Student: A tyrosine lies amid the charged side chains of a helical site on this target, a hemerythrin-like metal-binding protein from Eubacteriales.

The target is: MFKWNENYRTGIEVVDEQHKKLIDIGAKLEDMLYAGDSLDYYDYIMETINELKDYADYHFTFEEKLMREHDYPELEEHRMEHLYFIKRIDRLAMEDIDSRQVSVISETLDFLARWLFSHILNSDMKYADFLKRKSG

The starting minibinder is: NPLVSKEMIRKILHRIFGPIIEEGTVEGYDFAIDGMDIVLEDADDFNISEEAQEEIRSIVAELKELRAAQ

Modelled complex:
């Protein structure tokens, strides 16, 4: 379930706001999948999946630039985690979706949400801590 | 992208898939298998060495056995 928790706060305000936006888009998609059982809103679902991908790509690019500018030593591992997430969303957006597959999409999105939060709590916190020590 | 070695791919796969695999559910194993197949299919974009690709295939085979034992 895509929901903001204060434990996700990295302390880098622009990153925290981007995480909240990413979570909001994911929550919008979850709400659509739960509320609907008709193919008539399929275009809205696909549009929201693409919005999620576009914002994730923007956010990851921002983070990678920040890490690069400060010589974060685990940048390449972090980029691979980001690339995996993008590829997973890409596959979701390319699926030939009908009403019988909505539950599969919902289940996949649940795993992506759990992955995202683990990524924030572990990988993002590592670089945020690195940046705090470098500035002190 | 720098070349991803066998040792680096193990670290990356553990970061991405470790928690869901540790849950030990059929759904979790299926998610991890599908995810690793995506990584293999797009190996050029990840710049994964042939040795690292073989490691991923070996892990997928193990996951399929664990999944089948459920």
């Amino acid at each position: 379930m895509f929901k903001w928790n204060e434990n996700y706060r990295t302390g880098i305000e622009v990153v925290d706001e981007q995480h909240k936006k990413l979570i909001d888009i994911g929550a919008k998609l979850e709400d659509m999948l739960y509320a609907g059982d008709s193919l008539d809103y399929y275009d809205y679902i696909m549009e929201t999946i693409n919005e999620l991908k576009d914002y994730a790509d923007y956010h990851f690019t921002f983070e990678e630039k920040l890490m690069r500018e400060h010589d974060y030593p685990e940048l390449e591992e972090h980029r691979m985690e980001h690339l995996y997430f993008i590829k997973r969303i890409d596959r979701l957006a390319m699926e030939d979706i009908d009403s019988r597959q909505v539950s599969v999409i919902s289940e996949t999105l649940d795993f992506l949400a759990r992955w995202l939060f683990s990524h924030i709590l572990n990988s993002d916190m590592k670089y945020a801590d690195f940046l705090k020590r470098k500035s002190g | 992208n720098p070349l991803v070695s066998k040792e680096m791919i193990r670290k990356i796969l553990h970061r991405i898939f470790g928690p869901i695999i540790e849950e030990g559910t059929v759904e979790g194993y299926d998610f991890a298998i599908d995810g690793m197949d995506i990584v293999l299919e797009d190996a050029d974009d990840f710049n994964i060495s042939e040795e690292a690709q073989e490691e991923i295939r070996s892990i997928v085979a193990e996951l399929k056995e664990l999944r089948a034992a459920q």

How do they meet?

Tutor: Two binder helices cover that tyrosine, Tyr84, and its neighbours. All structures and outcomes here are computed, not measured. The binder has 70 residues, and every residue I mention with a higher number belongs to the target. Each mutant is built on and compared with the reference, the best design so far.

Student: Binder Ile38, in the second helix, rests against target Arg88 and Arg91. What does p.Ile38Gln do?

Tutor: It is predicted to be deleterious. Glutamine keeps only Arg91, probably because an amide suits the arginines' hydrocarbon stems less well.

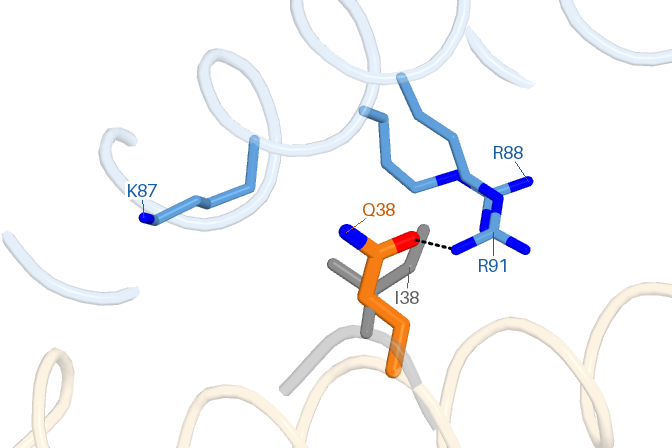
The change p.Ile38Gln, with the old side chain gray, the new one orange, and target Lys87, Arg88 and Arg91 blue. Dashes in these pictures mark polar contacts in a single prediction; the discussion ignores those that don't recur across predictions.

Student: What about p.Ile16Gln with p.Glu27Pro? Ile16, in the first helix, touches Glu81 and Tyr84; Glu27, in the second, touches Phe111.

Tutor: The pair is predicted to be deleterious. Gln16 hydrogen-bonds to Glu81 and Trp115 but leaves Tyr84, while Pro27 still meets Phe111. Either lost packing or proline's backbone constraints could be responsible.

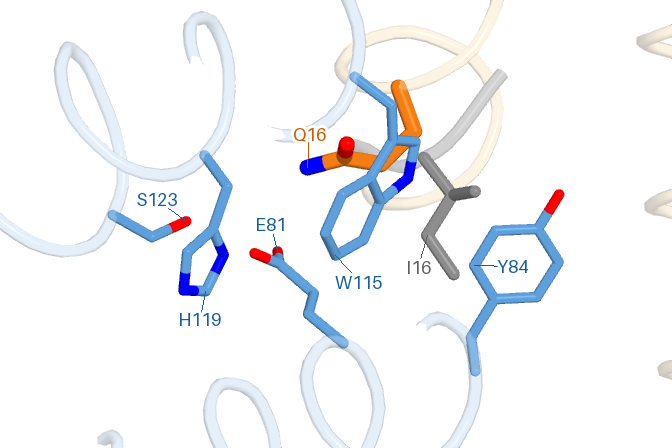
Binder p.Ile16Gln beside target Glu81, Tyr84 and Trp115.

Student: And p.Ile16Glu with p.Asp34Glu, where the second helix only grazes Arg88?

Tutor: This mutant is also predicted to be deleterious. Glu34 gains a salt bridge to Arg88, but Glu16 loses Tyr84 and sits near the negative Glu81, which may outweigh that gain.

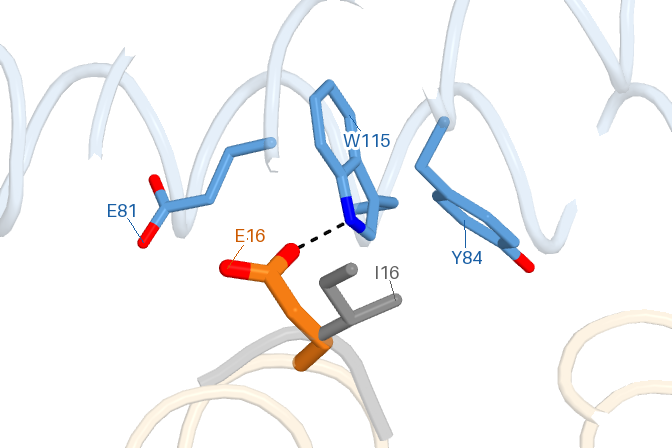
Binder p.Ile16Glu near target Glu81, Tyr84 and Trp115.

Student: Gly35, in the second helix, just brushes Tyr84 and Arg88. How does p.Gly35Ile fare?

Tutor: It is predicted to be strongly deleterious. The binder cannot be placed reliably, so its contacts are unknown. Perhaps glycine permits a close approach that a branched side chain blocks.

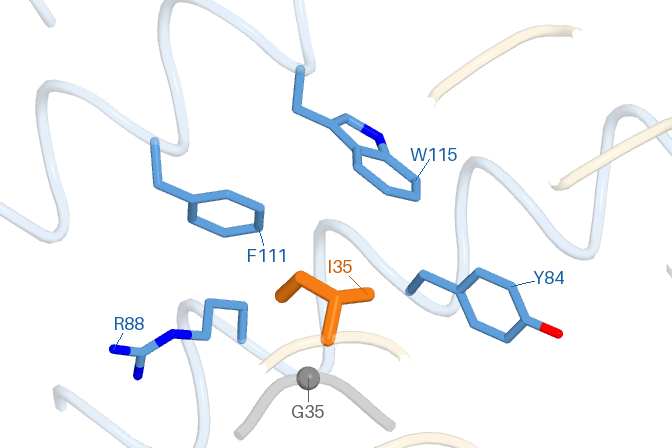
Binder p.Gly35Ile with target Tyr84, Arg88, Phe111 and Trp115.

Student: What about p.Ile16Arg alone, at the position facing Glu81 and Tyr84?

Tutor: Arginine there is predicted to be strongly deleterious. It pairs with Glu81 and hydrogen-bonds to Ser118 and Ser123, yet loses Tyr84. These polar bonds apparently cannot replace nonpolar packing.

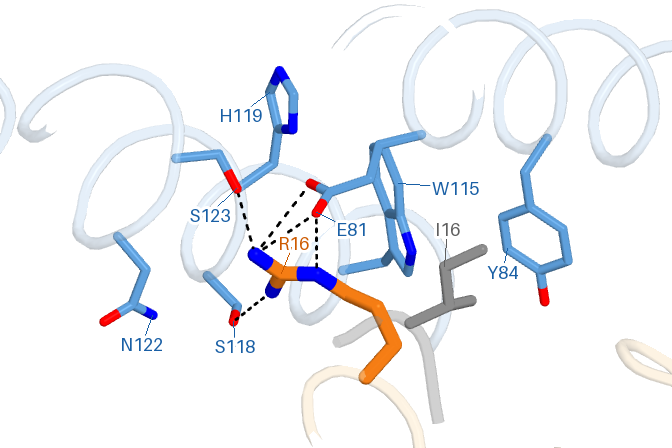
Binder p.Ile16Arg among target Glu81, Tyr84, Ser118 and Ser123.

Student: Asp45, late in the second helix, forms a salt bridge with Lys87. What follows from p.Asp45Asn?

Tutor: The change is predicted to be deleterious. Asparagine holds no lasting contact despite its similar size, so the charge probably matters.

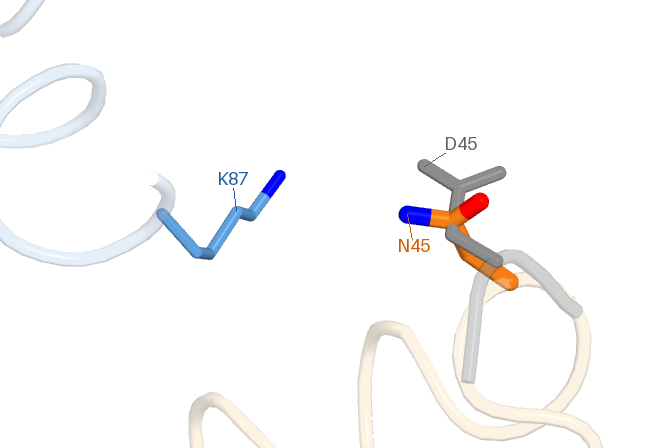
Binder p.Asp45Asn opposite target Lys87.

Student: And p.Ile12Val, where the first helix leans on Met80?

Tutor: That is predicted to be beneficial, and the mutant becomes the reference. Valine touches both Glu77 and Met80, and binder Val4 also reaches Met80. One carbon fewer may let the helix settle closer.

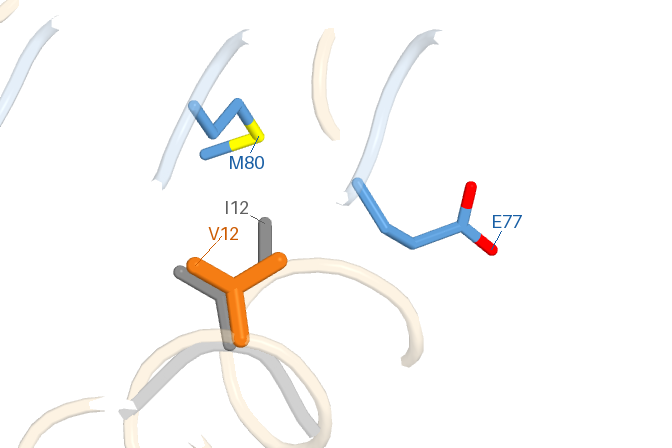
Binder p.Ile12Val beside target Glu77 and Met80.

Student: Asn1, in the opening loop, hydrogen-bonds to Arg79. What does p.Asn1Glu do?

Tutor: It is predicted to be neutral and is not kept. Glu1 finds no stable partner, suggesting that the terminal hydrogen bond contributes little.

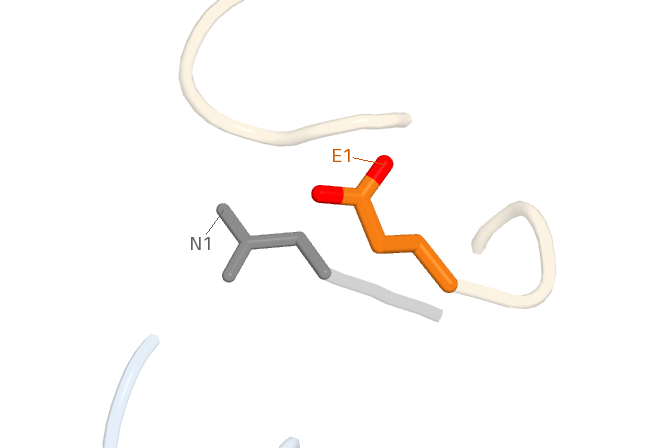
Binder p.Asn1Glu, with the old binder overlaid on the new pose.

Student: Phe31, in the second helix, lies against Arg88 and Phe111. How about p.Phe31Thr?

Tutor: Threonine is predicted to be deleterious. It retains Phe111 but not Arg88, presumably being too small to span both.

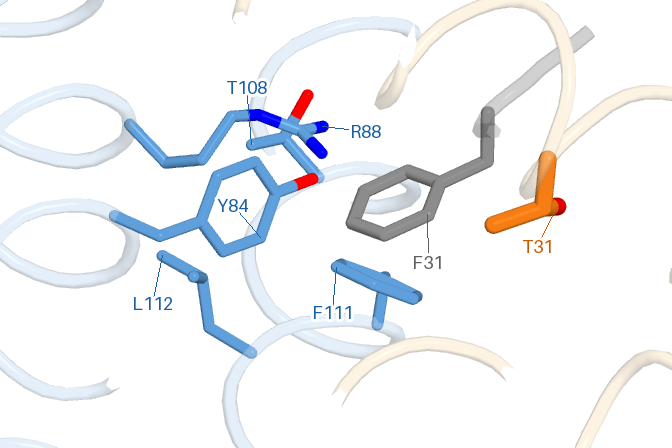
Binder p.Phe31Thr near target Arg88 and Phe111.

Student: In the first helix, Met8 and Arg15 touch Glu77, and Arg15 pairs with Glu74 and Glu81. What of p.Met8Lys with p.Arg15Ser?

Tutor: Together they are predicted to be neutral, so the reference stands. Lys8 pairs with Glu76, and Ser15 hydrogen-bonds to Glu81. These bonds, plus removing a positive charge near Lys126, may offset the lost bridges.

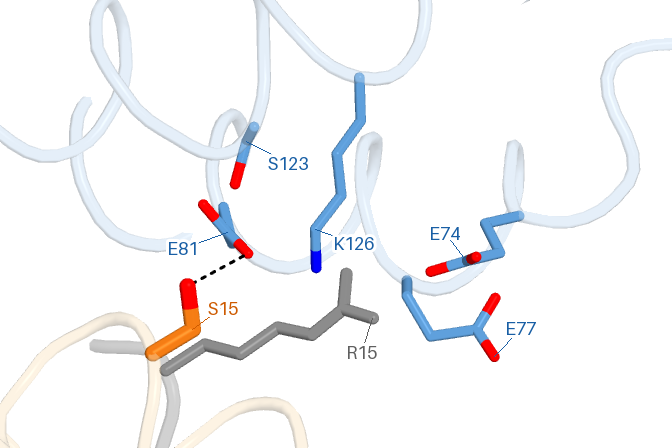
Binder p.Arg15Ser among target Glu74, Glu77, Glu81 and Lys126.

Student: Phe17 contacts Tyr84, while Asp34 scarcely reaches Arg88. What about p.Phe17Pro with p.Asp34Ile?

Tutor: The combination is predicted to be strongly deleterious. Pro17 loses the tyrosine, and Ile34 remains peripheral. Proline may also distort the first helix, though neither change is tested alone.

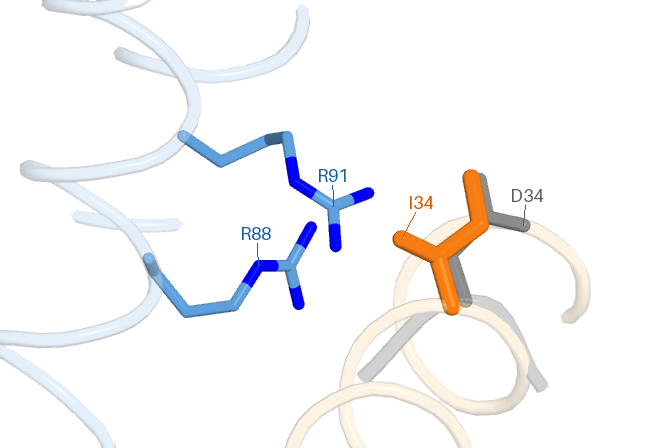
Binder p.Asp34Ile near target Arg88 and Arg91.

Student: Val39, in the second helix, skims Tyr84, and loop residue Ile48 has no regular partner. And p.Val39Phe with p.Ile48Leu?

Tutor: This mutant is predicted to be beneficial, and both changes enter the reference. Phe39 sits against Tyr84, while Leu48 grazes Met80. Aromatic packing is a plausible reason, but their contributions cannot be separated.

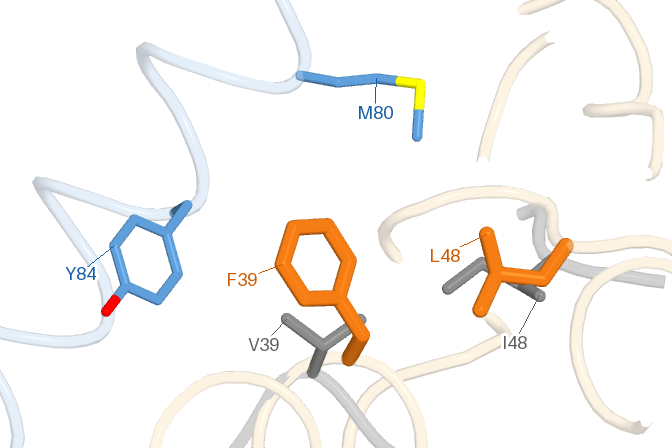
Binder p.Val39Phe and p.Ile48Leu with target Met80 and Tyr84.

Student: Ile16 now touches Glu81, Tyr84 and Trp115. What does p.Ile16Val do?

Tutor: It is predicted to be neutral, so isoleucine stays. Valine preserves all three contacts, consistent with a preference for nonpolar side chains here.

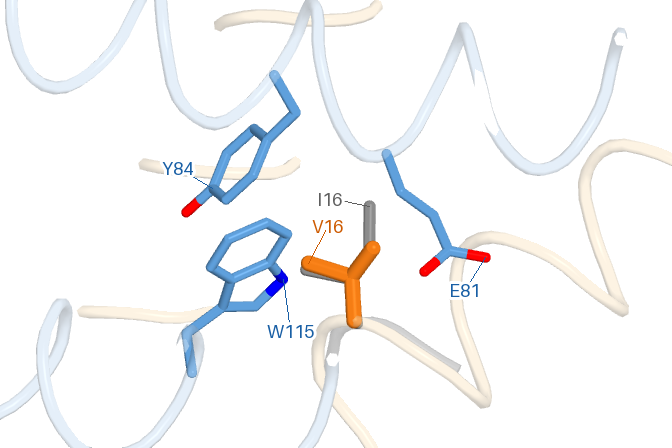
Binder p.Ile16Val beside target Glu81, Tyr84 and Trp115.

Student: Val12 lies against Glu77 and Met80. How does p.Val12Tyr compare?

Tutor: Tyrosine is predicted to be strongly deleterious. It meets the same residues, but binder Val4 and Met8 lose Met80. The ring probably props the helix away, fitting valine's advantage over isoleucine.

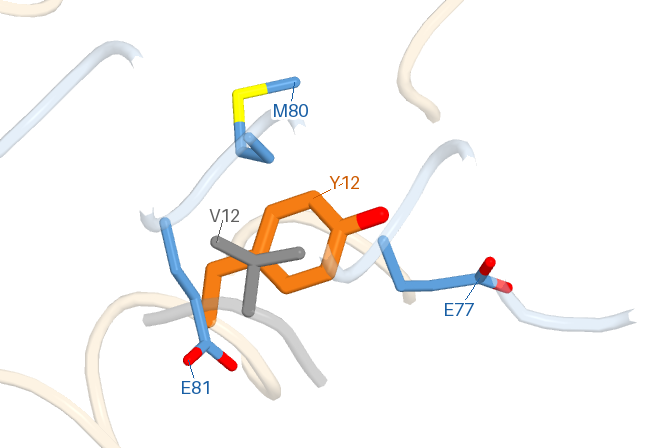
Binder p.Val12Tyr with target Glu77, Met80 and Glu81.

Student: Asp42, in the second helix, rests on Lys87 and pairs with its charge. What about p.Asp42Phe?

Tutor: The swap is predicted to be neutral and is not carried forward. The ring lies against Lys87, perhaps compensating for the missing salt bridge.

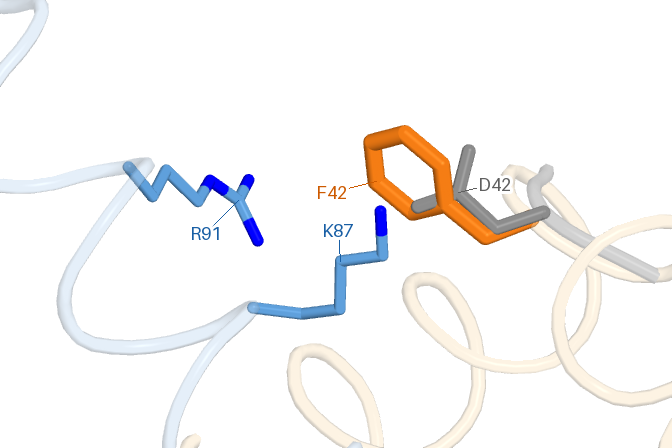
Binder p.Asp42Phe near target Lys87 and Arg91.

Student: And p.Ile20Ser, where the first helix meets Phe111?

Tutor: Serine is predicted to be beneficial and joins the reference. It trades Phe111 for a hydrogen bond to Arg114, while binder Phe31 gains Arg114 and Ile38 gains Tyr84. Both the bond and the repacking may help.

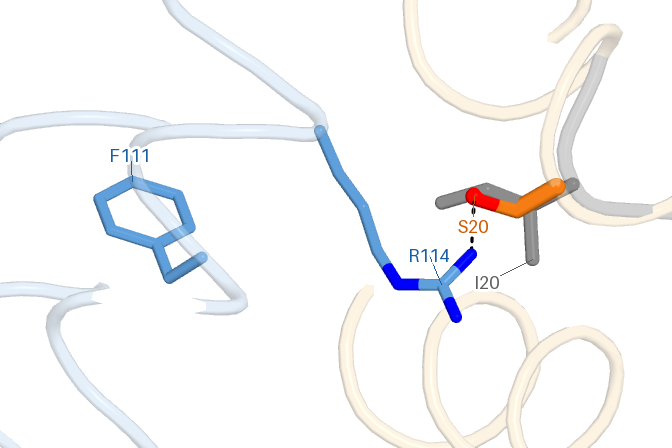
Binder p.Ile20Ser beside target Phe111 and Arg114.

Student: Met8 now touches Glu77 and Met80, and Ser20 holds Arg114. What of p.Met8Phe with p.Ser20Ile?

Tutor: That pair is predicted to be deleterious. Phe8 keeps both contacts and adds Glu76, while Ile20 returns to Phe111. Undoing the serine change could explain this, leaving phenylalanine's own effect uncertain.

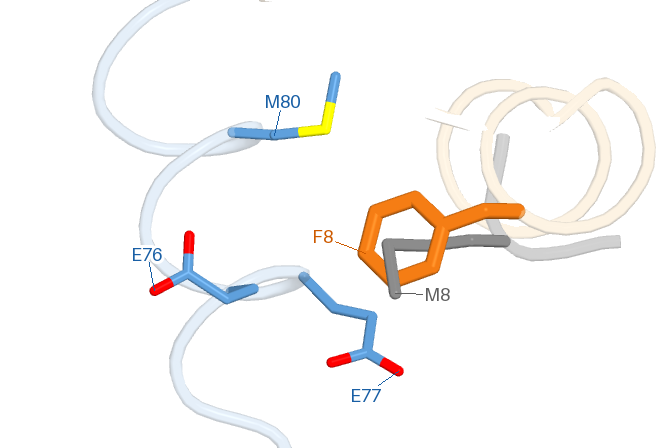
Binder p.Met8Phe near target Glu76, Glu77 and Met80.

Student: How about p.Met8Gln at that same methionine, with p.Asp42Tyr? Asp42 now bridges Lys87 and Arg91.

Tutor: The mutant is predicted to be deleterious. Gln8 hydrogen-bonds to Glu77 but loses Met80, and binder Lys11 loses its bridge to Glu77. Tyr42 touches Lys87 without either salt bridge. Losses on either helix could be responsible.

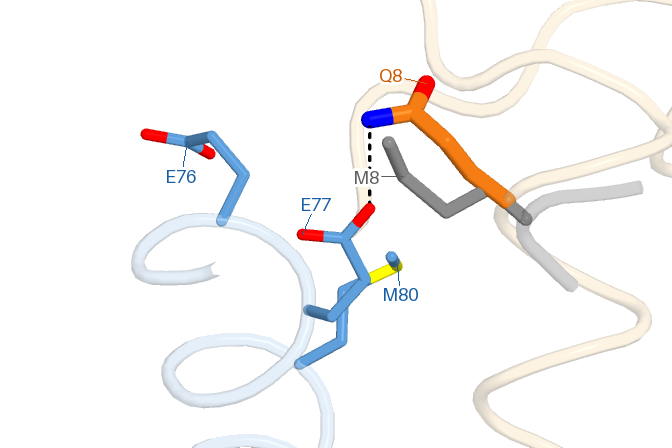
Binder p.Met8Gln with target Glu76, Glu77 and Met80.

Student: Which design comes out best overall?

Tutor: The one carrying p.Ile12Val, p.Ile20Ser, p.Val39Phe and p.Ile48Leu. Together these are predicted to be strongly beneficial relative to the start, with a confidently modelled interface.

Its sequence is: NPLVSKEMIRKVLHRIFGPSIEEGTVEGYDFAIDGMDIFLEDADDFNLSEEAQEEIRSIVAELKELRAAQ

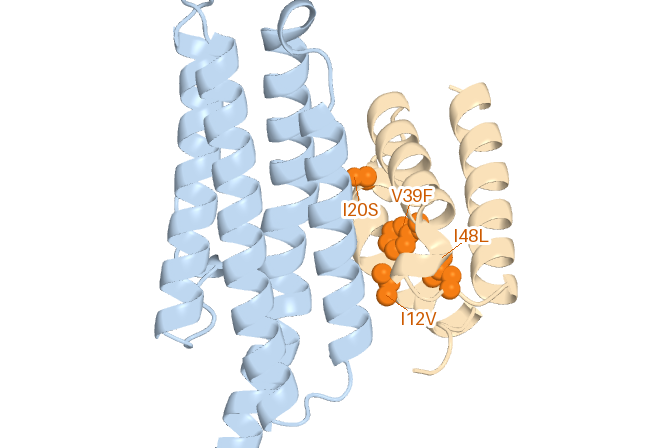
The final complex, with the target pale blue, the binder pale orange, and side chains differing from the start as orange spheres.

Student: So what does this target want from a binder?

Tutor: The predictions favor nonpolar packing around target Tyr84, supplied by isoleucine or valine at binder position 16, Ile38, and phenylalanines at 17, 39 and 46. They also favor compact Val12 against Met80, aromatic Phe31 against Phe111, and small, polar Ser20 beside Arg114.

Around that core, they favor a negative charge at 45 facing Lys87, whereas positions 1 and 42 tolerate at least some substitution. They argue against bulk at 12 or 35, polar or charged side chains at 16, and glutamine at 38. Helical prolines also look risky, though they appear only alongside other changes.